# Designing a minibinder for an archaeal nucleotidyltransferase domain protein

The target is a nucleotidyltransferase domain-containing protein from an archaeon.

Target sequence: MSEKIKEVILDTARKYNVEVEKIILFGSRAKGDHKKGSDWDIMVVTKNEIRNEDEDKFWMEIDKKLVELGIIPELIVVPKEIFEKHKRPAYVFYYAEKEGTVLYQD

Starting minibinder: QSLKELFKKAKSPTEQIVFEFVYVVGGDVDEEEILELQKEFRGSRTAKRILIKYLDKAVDAKDNGELTEEKREELLEELLEKLKEAIKNR

Predicted starting complex, target first:
Amino acid sequence: MSEKIKEVILDTARKYNVEVEKIILFGSRAKGDHKKGSDWDIMVVTKNEIRNEDEDKFWMEIDKKLVELGIIPELIVVPKEIFEKHKRPAYVFYYAEKEGTVLYQD
Amino acid sequence: QSLKELFKKAKSPTEQIVFEFVYVVGGDVDEEEILELQKEFRGSRTAKRILIKYLDKAVDAKDNGELTEEKREELLEELLEKLKEAIKNR
């Protein structure tokens, strides 16, 4: 499943000319303590901000394709600048990197 | 409440971002009010983008010593307006 998630995100990123810095699976799915039907918490760190119109299409297509794979995605798309700025203890960005599984790193 | 305790209460990454924003801006915002607001969005992509944007603004203002009481109220009011617009357009 993790390889398929990575492929969906990277393929969609190429389609919308989005540069991906990192993809992180986090939350209960990454820690292995999830229940059946638990969401898949996925953080996509982009190298640059995406124009709002293109970002909506990027998010929506990823959500749709992941649902077609049979998962319930909880997707967060964030620019690298914001991710690094807020990667502080007790913030979601810190826990995603600290406890998550990196599916892709450019 | 500490941010760590709020994080333990969060049922989703989106809830955690809301709690982080409220923690940064401070004031009287009740976490139950935040949870009710989130239910209206049901995981809206637009809502997540708005929340991240306003968290970034609040942290920048705080780090730069610019997070006055007036600025806190301004950021909260703007966030709520943007979220309400997103609900109407969903």

All structures and binding effects here are computed predictions, not laboratory measurements.

1. Once E20K, V24R and R49Q are introduced, the binder is predicted to become a much weaker one. In the starting design, our first template, E20 on helix 2 rests against target Y91 and V92 and hydrogen-bonds to the V92 backbone, while V24 grazes Y91. R49, on helix 4, forms a salt bridge with target D56, which neutral glutamine cannot do. The variant has no reliable pose, so the cause is uncertain.

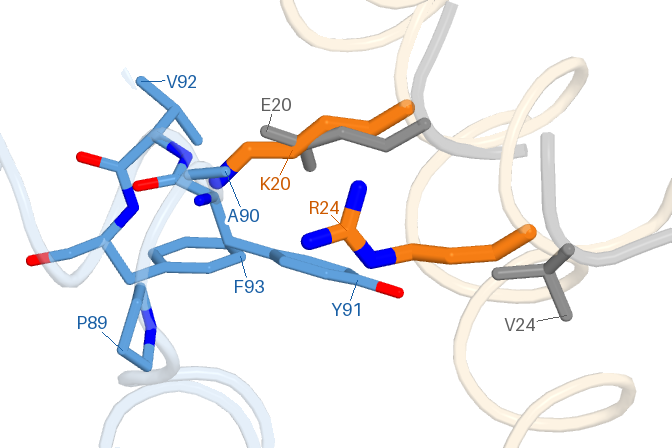
E20K and V24R laid onto the template's pose near target Y91 and V92, with old side chains gray, new ones orange and target residues blue. Dashes in these pictures mark polar contacts in a single prediction; the text counts only contacts that most of the models share.

2. Once F7W and I52M are introduced, the predicted interaction weakens. F7, on helix 1, lies against target Y95, and I52, on helix 4, against target I82. A larger ring or a more flexible chain may fit these spots less well, but the modelled pose is too uncertain to tell.

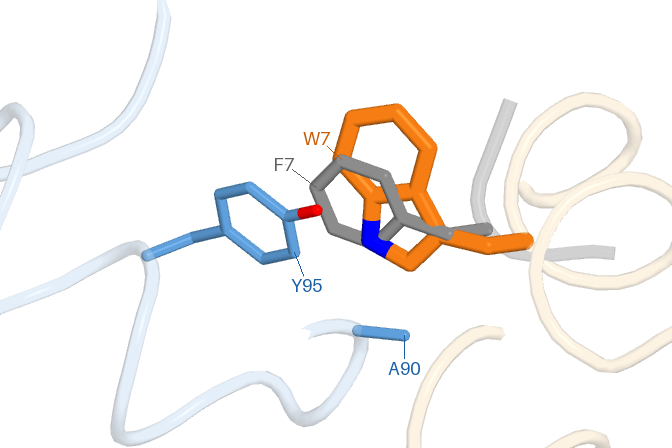
F7W with target A90 and Y95.

3. Incorporating P13L, R45Q and D60N is expected to boost affinity, and this becomes the template. L13, on helix 2, keeps proline's contacts with target F26 and I76 and trades acidic D41 and E74 for M43, a natural partner for leucine. On helix 4, Q45 gives up a salt bridge to target D63 but hydrogen-bonds to target E55 and the V77 backbone. N60 holds target K85 by a hydrogen bond instead of a salt bridge. Better-matched packing and hydrogen bonds may outweigh the lost charge pairs.

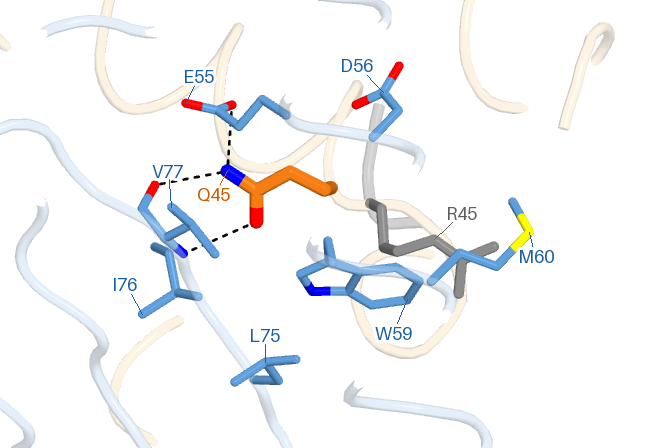
R45Q with target E55, W59, V77 and their neighbors.

4. If I17Q and K48R go ahead, the template is predicted to remain the better binder. K48, on helix 4, makes a salt bridge to target E74, hydrogen-bonds to the L75 backbone and leans on L75 and I76. Arginine keeps only the salt bridge, suggesting that charge is just part of the job. Q17 meanwhile puts a polar group beside target I76 and loses isoleucine's light touch on V92.

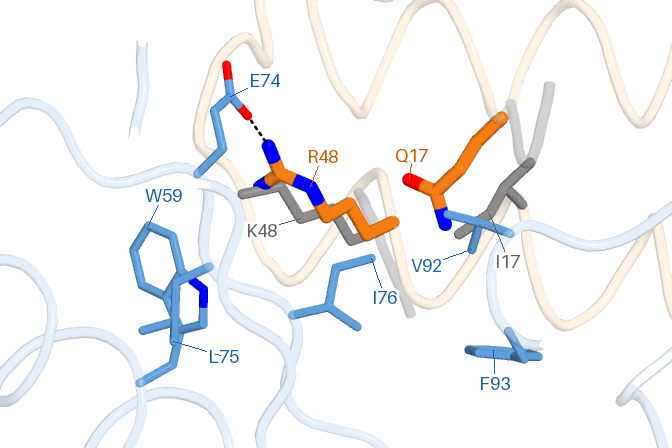
K48R and I17Q with target E74, L75, I76, V92 and nearby residues.

5. In the predictions, S12R and T14R appear to impair binding. R14 turns threonine's hydrogen bond with target E74 into a salt bridge, but R12, in the preceding loop, hardly reaches E74, where serine sat snugly. Binder L13 loses target M43 and binder Q16 loses V92, so the long side chains may unsettle the packing nearby.

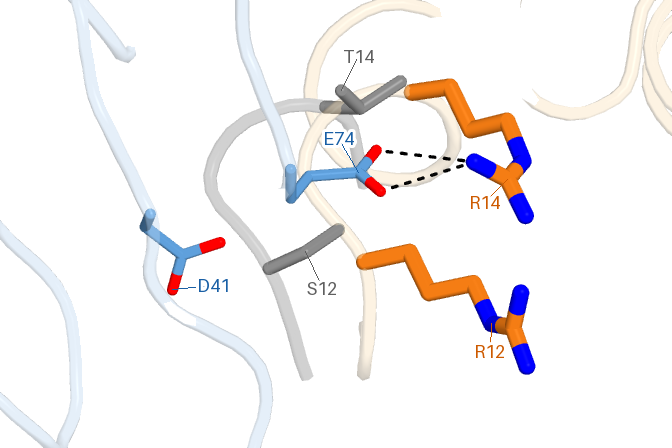
S12R and T14R with target D41 and E74.

6. With E20V, G43M and I52Y in place, the binder is predicted to underperform the template by a wide margin. Valine cannot make E20's hydrogen bond to the target V92 backbone. Methionine replaces a flexible loop glycine near target W59, and tyrosine adds bulk where I52 meets target I76. Any of these could matter, and no dependable pose emerges to separate them.

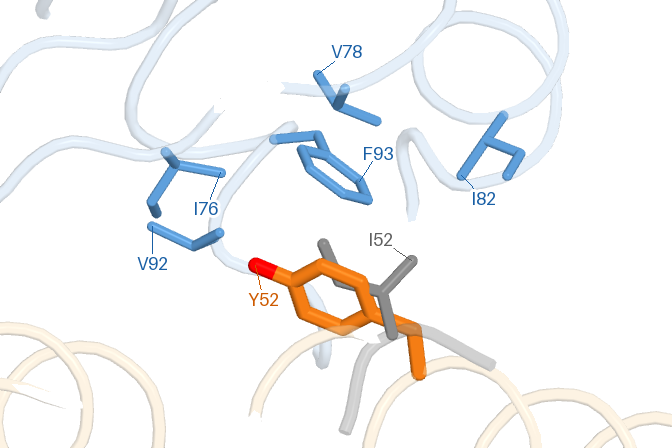
I52Y with target I76, V78, I82, V92 and F93.

7. Once F41L, K48E and D56E are introduced, the binder becomes far weaker in the model. E48 still touches target I76 but loses both the E74 salt bridge and the L75 backbone bond. Placing an acid near E74 is the likeliest problem, since binder E56 keeps aspartate's links to target K85 and H86, and position 41 has no lasting target contact either way.

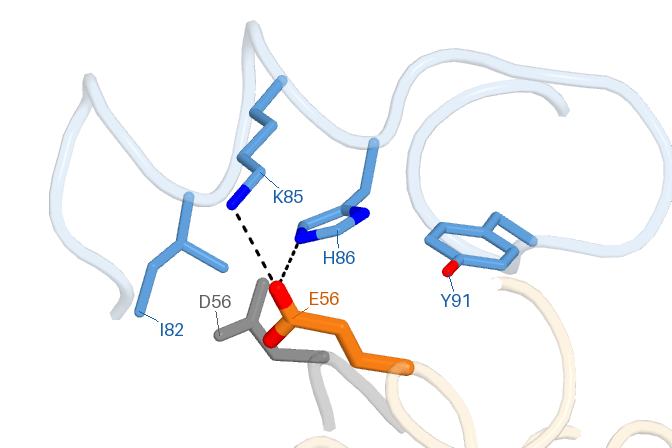
D56E with target I82, K85, H86 and Y91.

8. Once F19I, V59W and L79F are introduced, the computed interaction strengthens, giving a new template. On helix 4, V59 reached only target H86, whereas tryptophan spreads across H86, R88 and Y91. A broad ring suits those flat side chains and plausibly explains the gain. Positions 19 and 79 stay off the interface, though they could contribute through the fold.

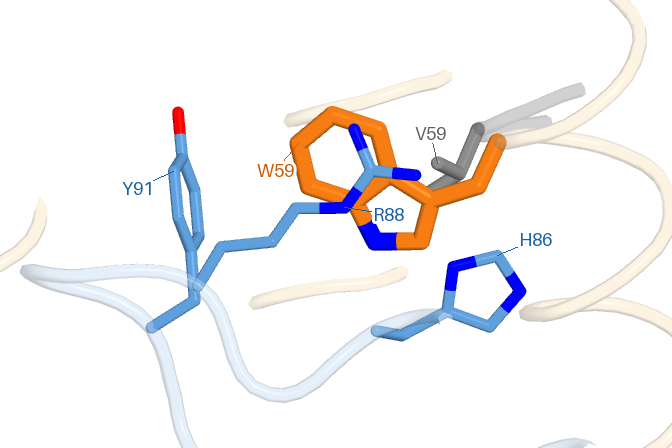
V59W with target H86, R88 and Y91.

9. Incorporating F7L, T46V and W59H is predicted to reduce affinity. Binder H59 keeps target H86 and Y91 but loses R88, and L7 keeps target Y95 but loses Y91. V46, on helix 4, lacks the hydroxyl that bonded to target D56. Each mutation removes a contact, so the cost may be shared.

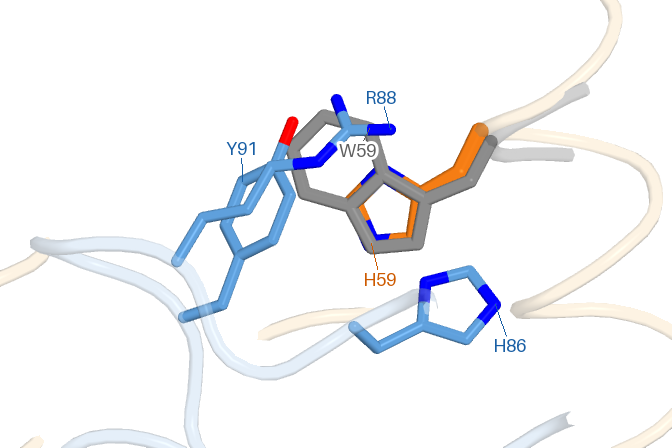
Binder W59H with target H86, R88 and Y91.

10. If Y23R and K48L go ahead, the template is expected to be the better binder by far. Leucine has no amine to offer target E74 or the L75 backbone, and arginine replaces a helix 2 ring that brushes target Y91. Losing lysine's bonds would fit rounds 4 and 7, but the variant cannot be placed on the target with confidence.

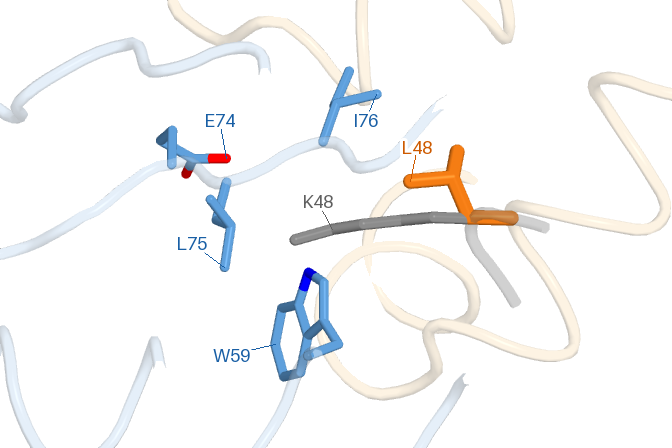
K48L with target W59, E74, L75 and I76.

11. K8L and R49K appear to impair predicted binding severely. K49 keeps arginine's hydrogen bond to target N52 and its salt bridges to E55 and D56, while L8, on helix 1, only skims target E99. Nearby, binder Q45 loses its packing against target V77, and T46 its bond to target D56. Arginine may help organize this polar cluster, though the contacts hardly explain so large a drop.

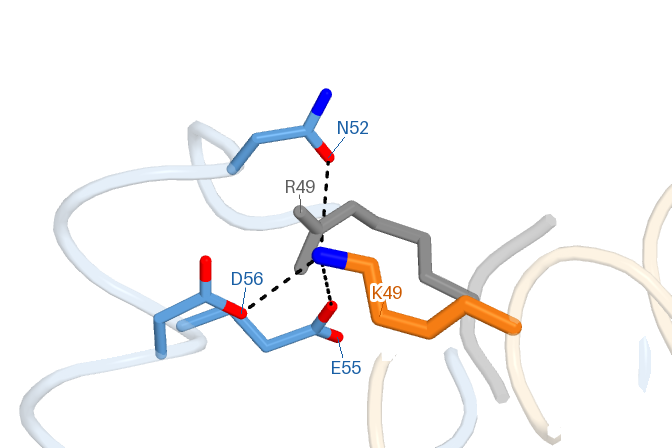
R49K with target N52, E55 and D56.

12. With K8Y, I17L and E20R in place, the binder falls far short of the template in predicted affinity. Y8 makes no stable target contact, and L17 meets target V92 as isoleucine did. R20 bonds to the target A90 backbone, abandoning glutamate's hold on Y91 and V92. Backbone NH groups need an acceptor, which glutamate supplies and arginine does not, making this the likely culprit. Helix 1 also loses contacts with target Y91 and Y95.

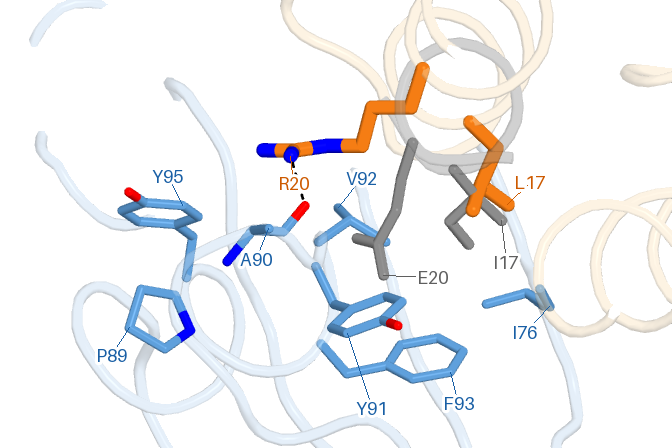
E20R and I17L with target A90, Y91, V92 and surrounding residues.

13. Once K11E and V18L are introduced, the binder is predicted to become tighter, and both carry forward. Loop position 11 only grazes target D41 before and after, and position 18, on helix 2, stays clear of the target. Binder I17 gains target F93, while T14 loses its bond to E74. The contacts offer no clear explanation, though helix 2 may settle differently.

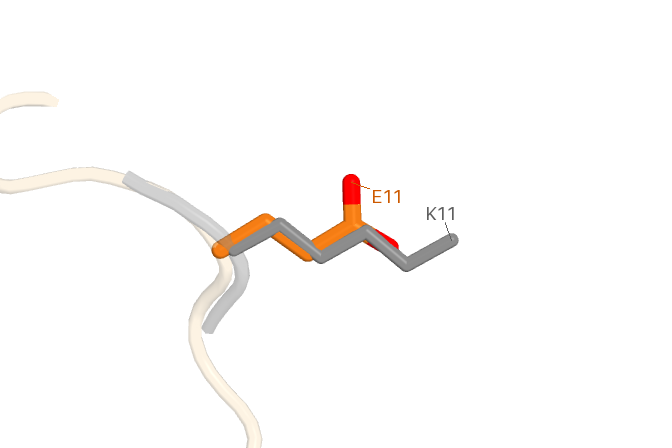
K11E, with no target residue close enough to draw.

14. Once S12T, L55A and D56N are introduced, the modelled interaction weakens sharply. Alanine is too short to reach target F93 as L55 did from helix 4. N56 keeps its hydrogen bond to target H86 but no longer nestles against it, and binder W59 loses R88. T12 now rests on target E74, which seems unlikely to offset the lost packing.

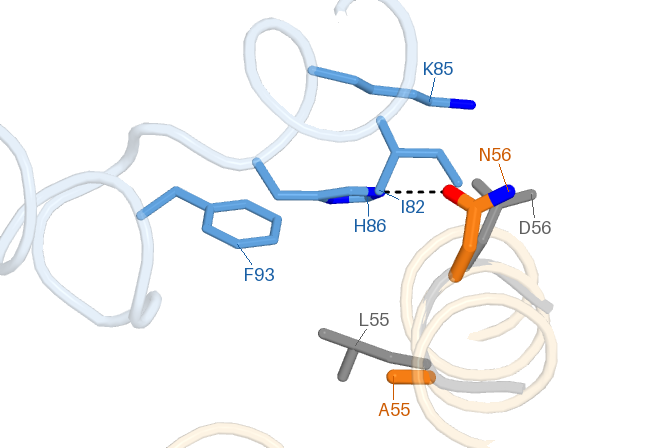
Binder D56N and L55A with target I82, K85, H86 and F93.

15. Incorporating F7W, S12T and D63N is expected to reduce affinity greatly. N63 loses aspartate's salt bridge from helix 4 to target R88. W7 trades target Y91 for V92 and Y95, while binder L3, Q16 and I17 each lose a hydrophobic contact, perhaps displaced by the larger ring. T12 again touches target E74. Both F7W and S12T have now featured in two predicted losses, but neither has been tried alone.

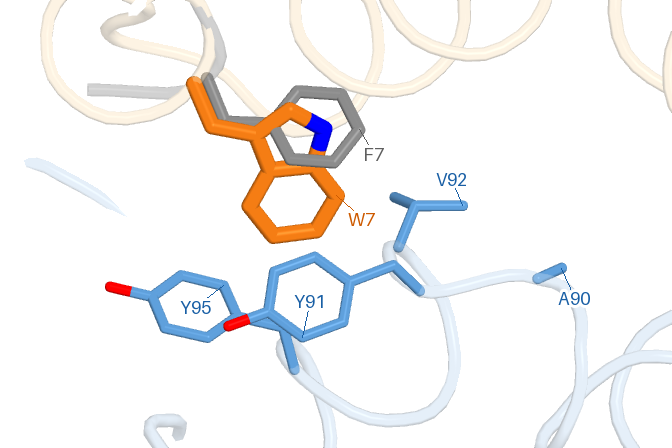
F7W with target A90, Y91, V92 and Y95.

16. If L35K and K53Y go ahead, the template is predicted to be outperformed, so both are kept. Y53, on helix 4, exchanges lysine's salt bridge with target E49 for packing against I82. Covering that hydrophobic side chain may be worth more than the charge pair. Position 35, on helix 3, has no regular target contact with either residue.

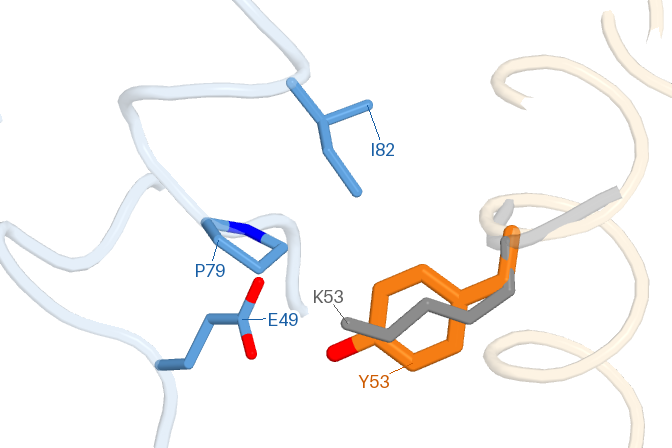
K53Y with target E49, P79 and I82.

The best design combines the mutations of rounds 3, 8, 13 and 16. It is predicted to bind far better than the start, with a confidently modelled interface.

Final minibinder: QSLKELFKKAESLTEQILIEFVYVVGGDVDEEEIKELQKEFRGSQTAKRILIYYLDKAWNAKDNGELTEEKREELLEEFLEKLKEAIKNR

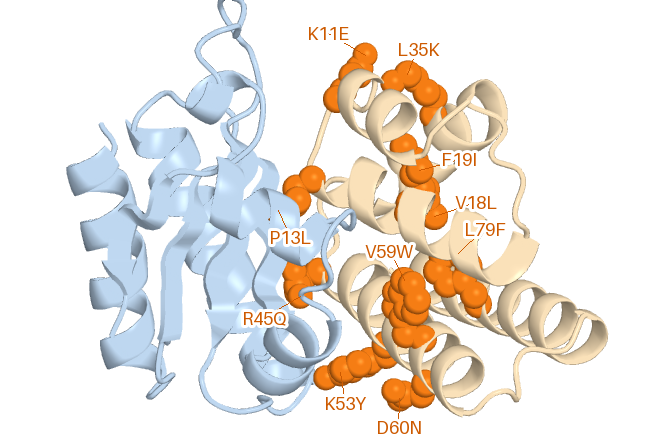
The final complex, with the target pale blue, the binder pale orange and side chains that differ from the start shown as orange spheres.

So what does this target want? Every round changes several residues, so preferences at single positions are inferences. The predictions favor a binder that covers the target's hydrophobic patches, mainly with helices 2 and 4. Binder L13 sits on target F26 and M43, I17 and L55 on F93, and I52 and Y53 on I82. L3 and F7 add cover around target Y91, and a large aromatic at binder position 59 spans H86, R88 and Y91.

Around that packing, the predictions favor precise polar partners. Glutamate at 20 bonds to the target V92 backbone, and lysine at 48 to the L75 backbone. Q45, T46 and R49 engage the acidic patch at target E55 and D56. Further along helix 4, binder D56, N60 and D63 meet target H86, K85 and R88 respectively.

The changes to avoid are those that accompany predicted losses: replacing E20, K48, R49 or I52, even with similar residues, shrinking L55 or W59, resizing F7, neutralizing D63, or adding arginines at 12 and 14. Nor do the predictions favor salt bridges for their own sake, since two improving rounds trade them for hydrogen bonds or hydrophobic contact.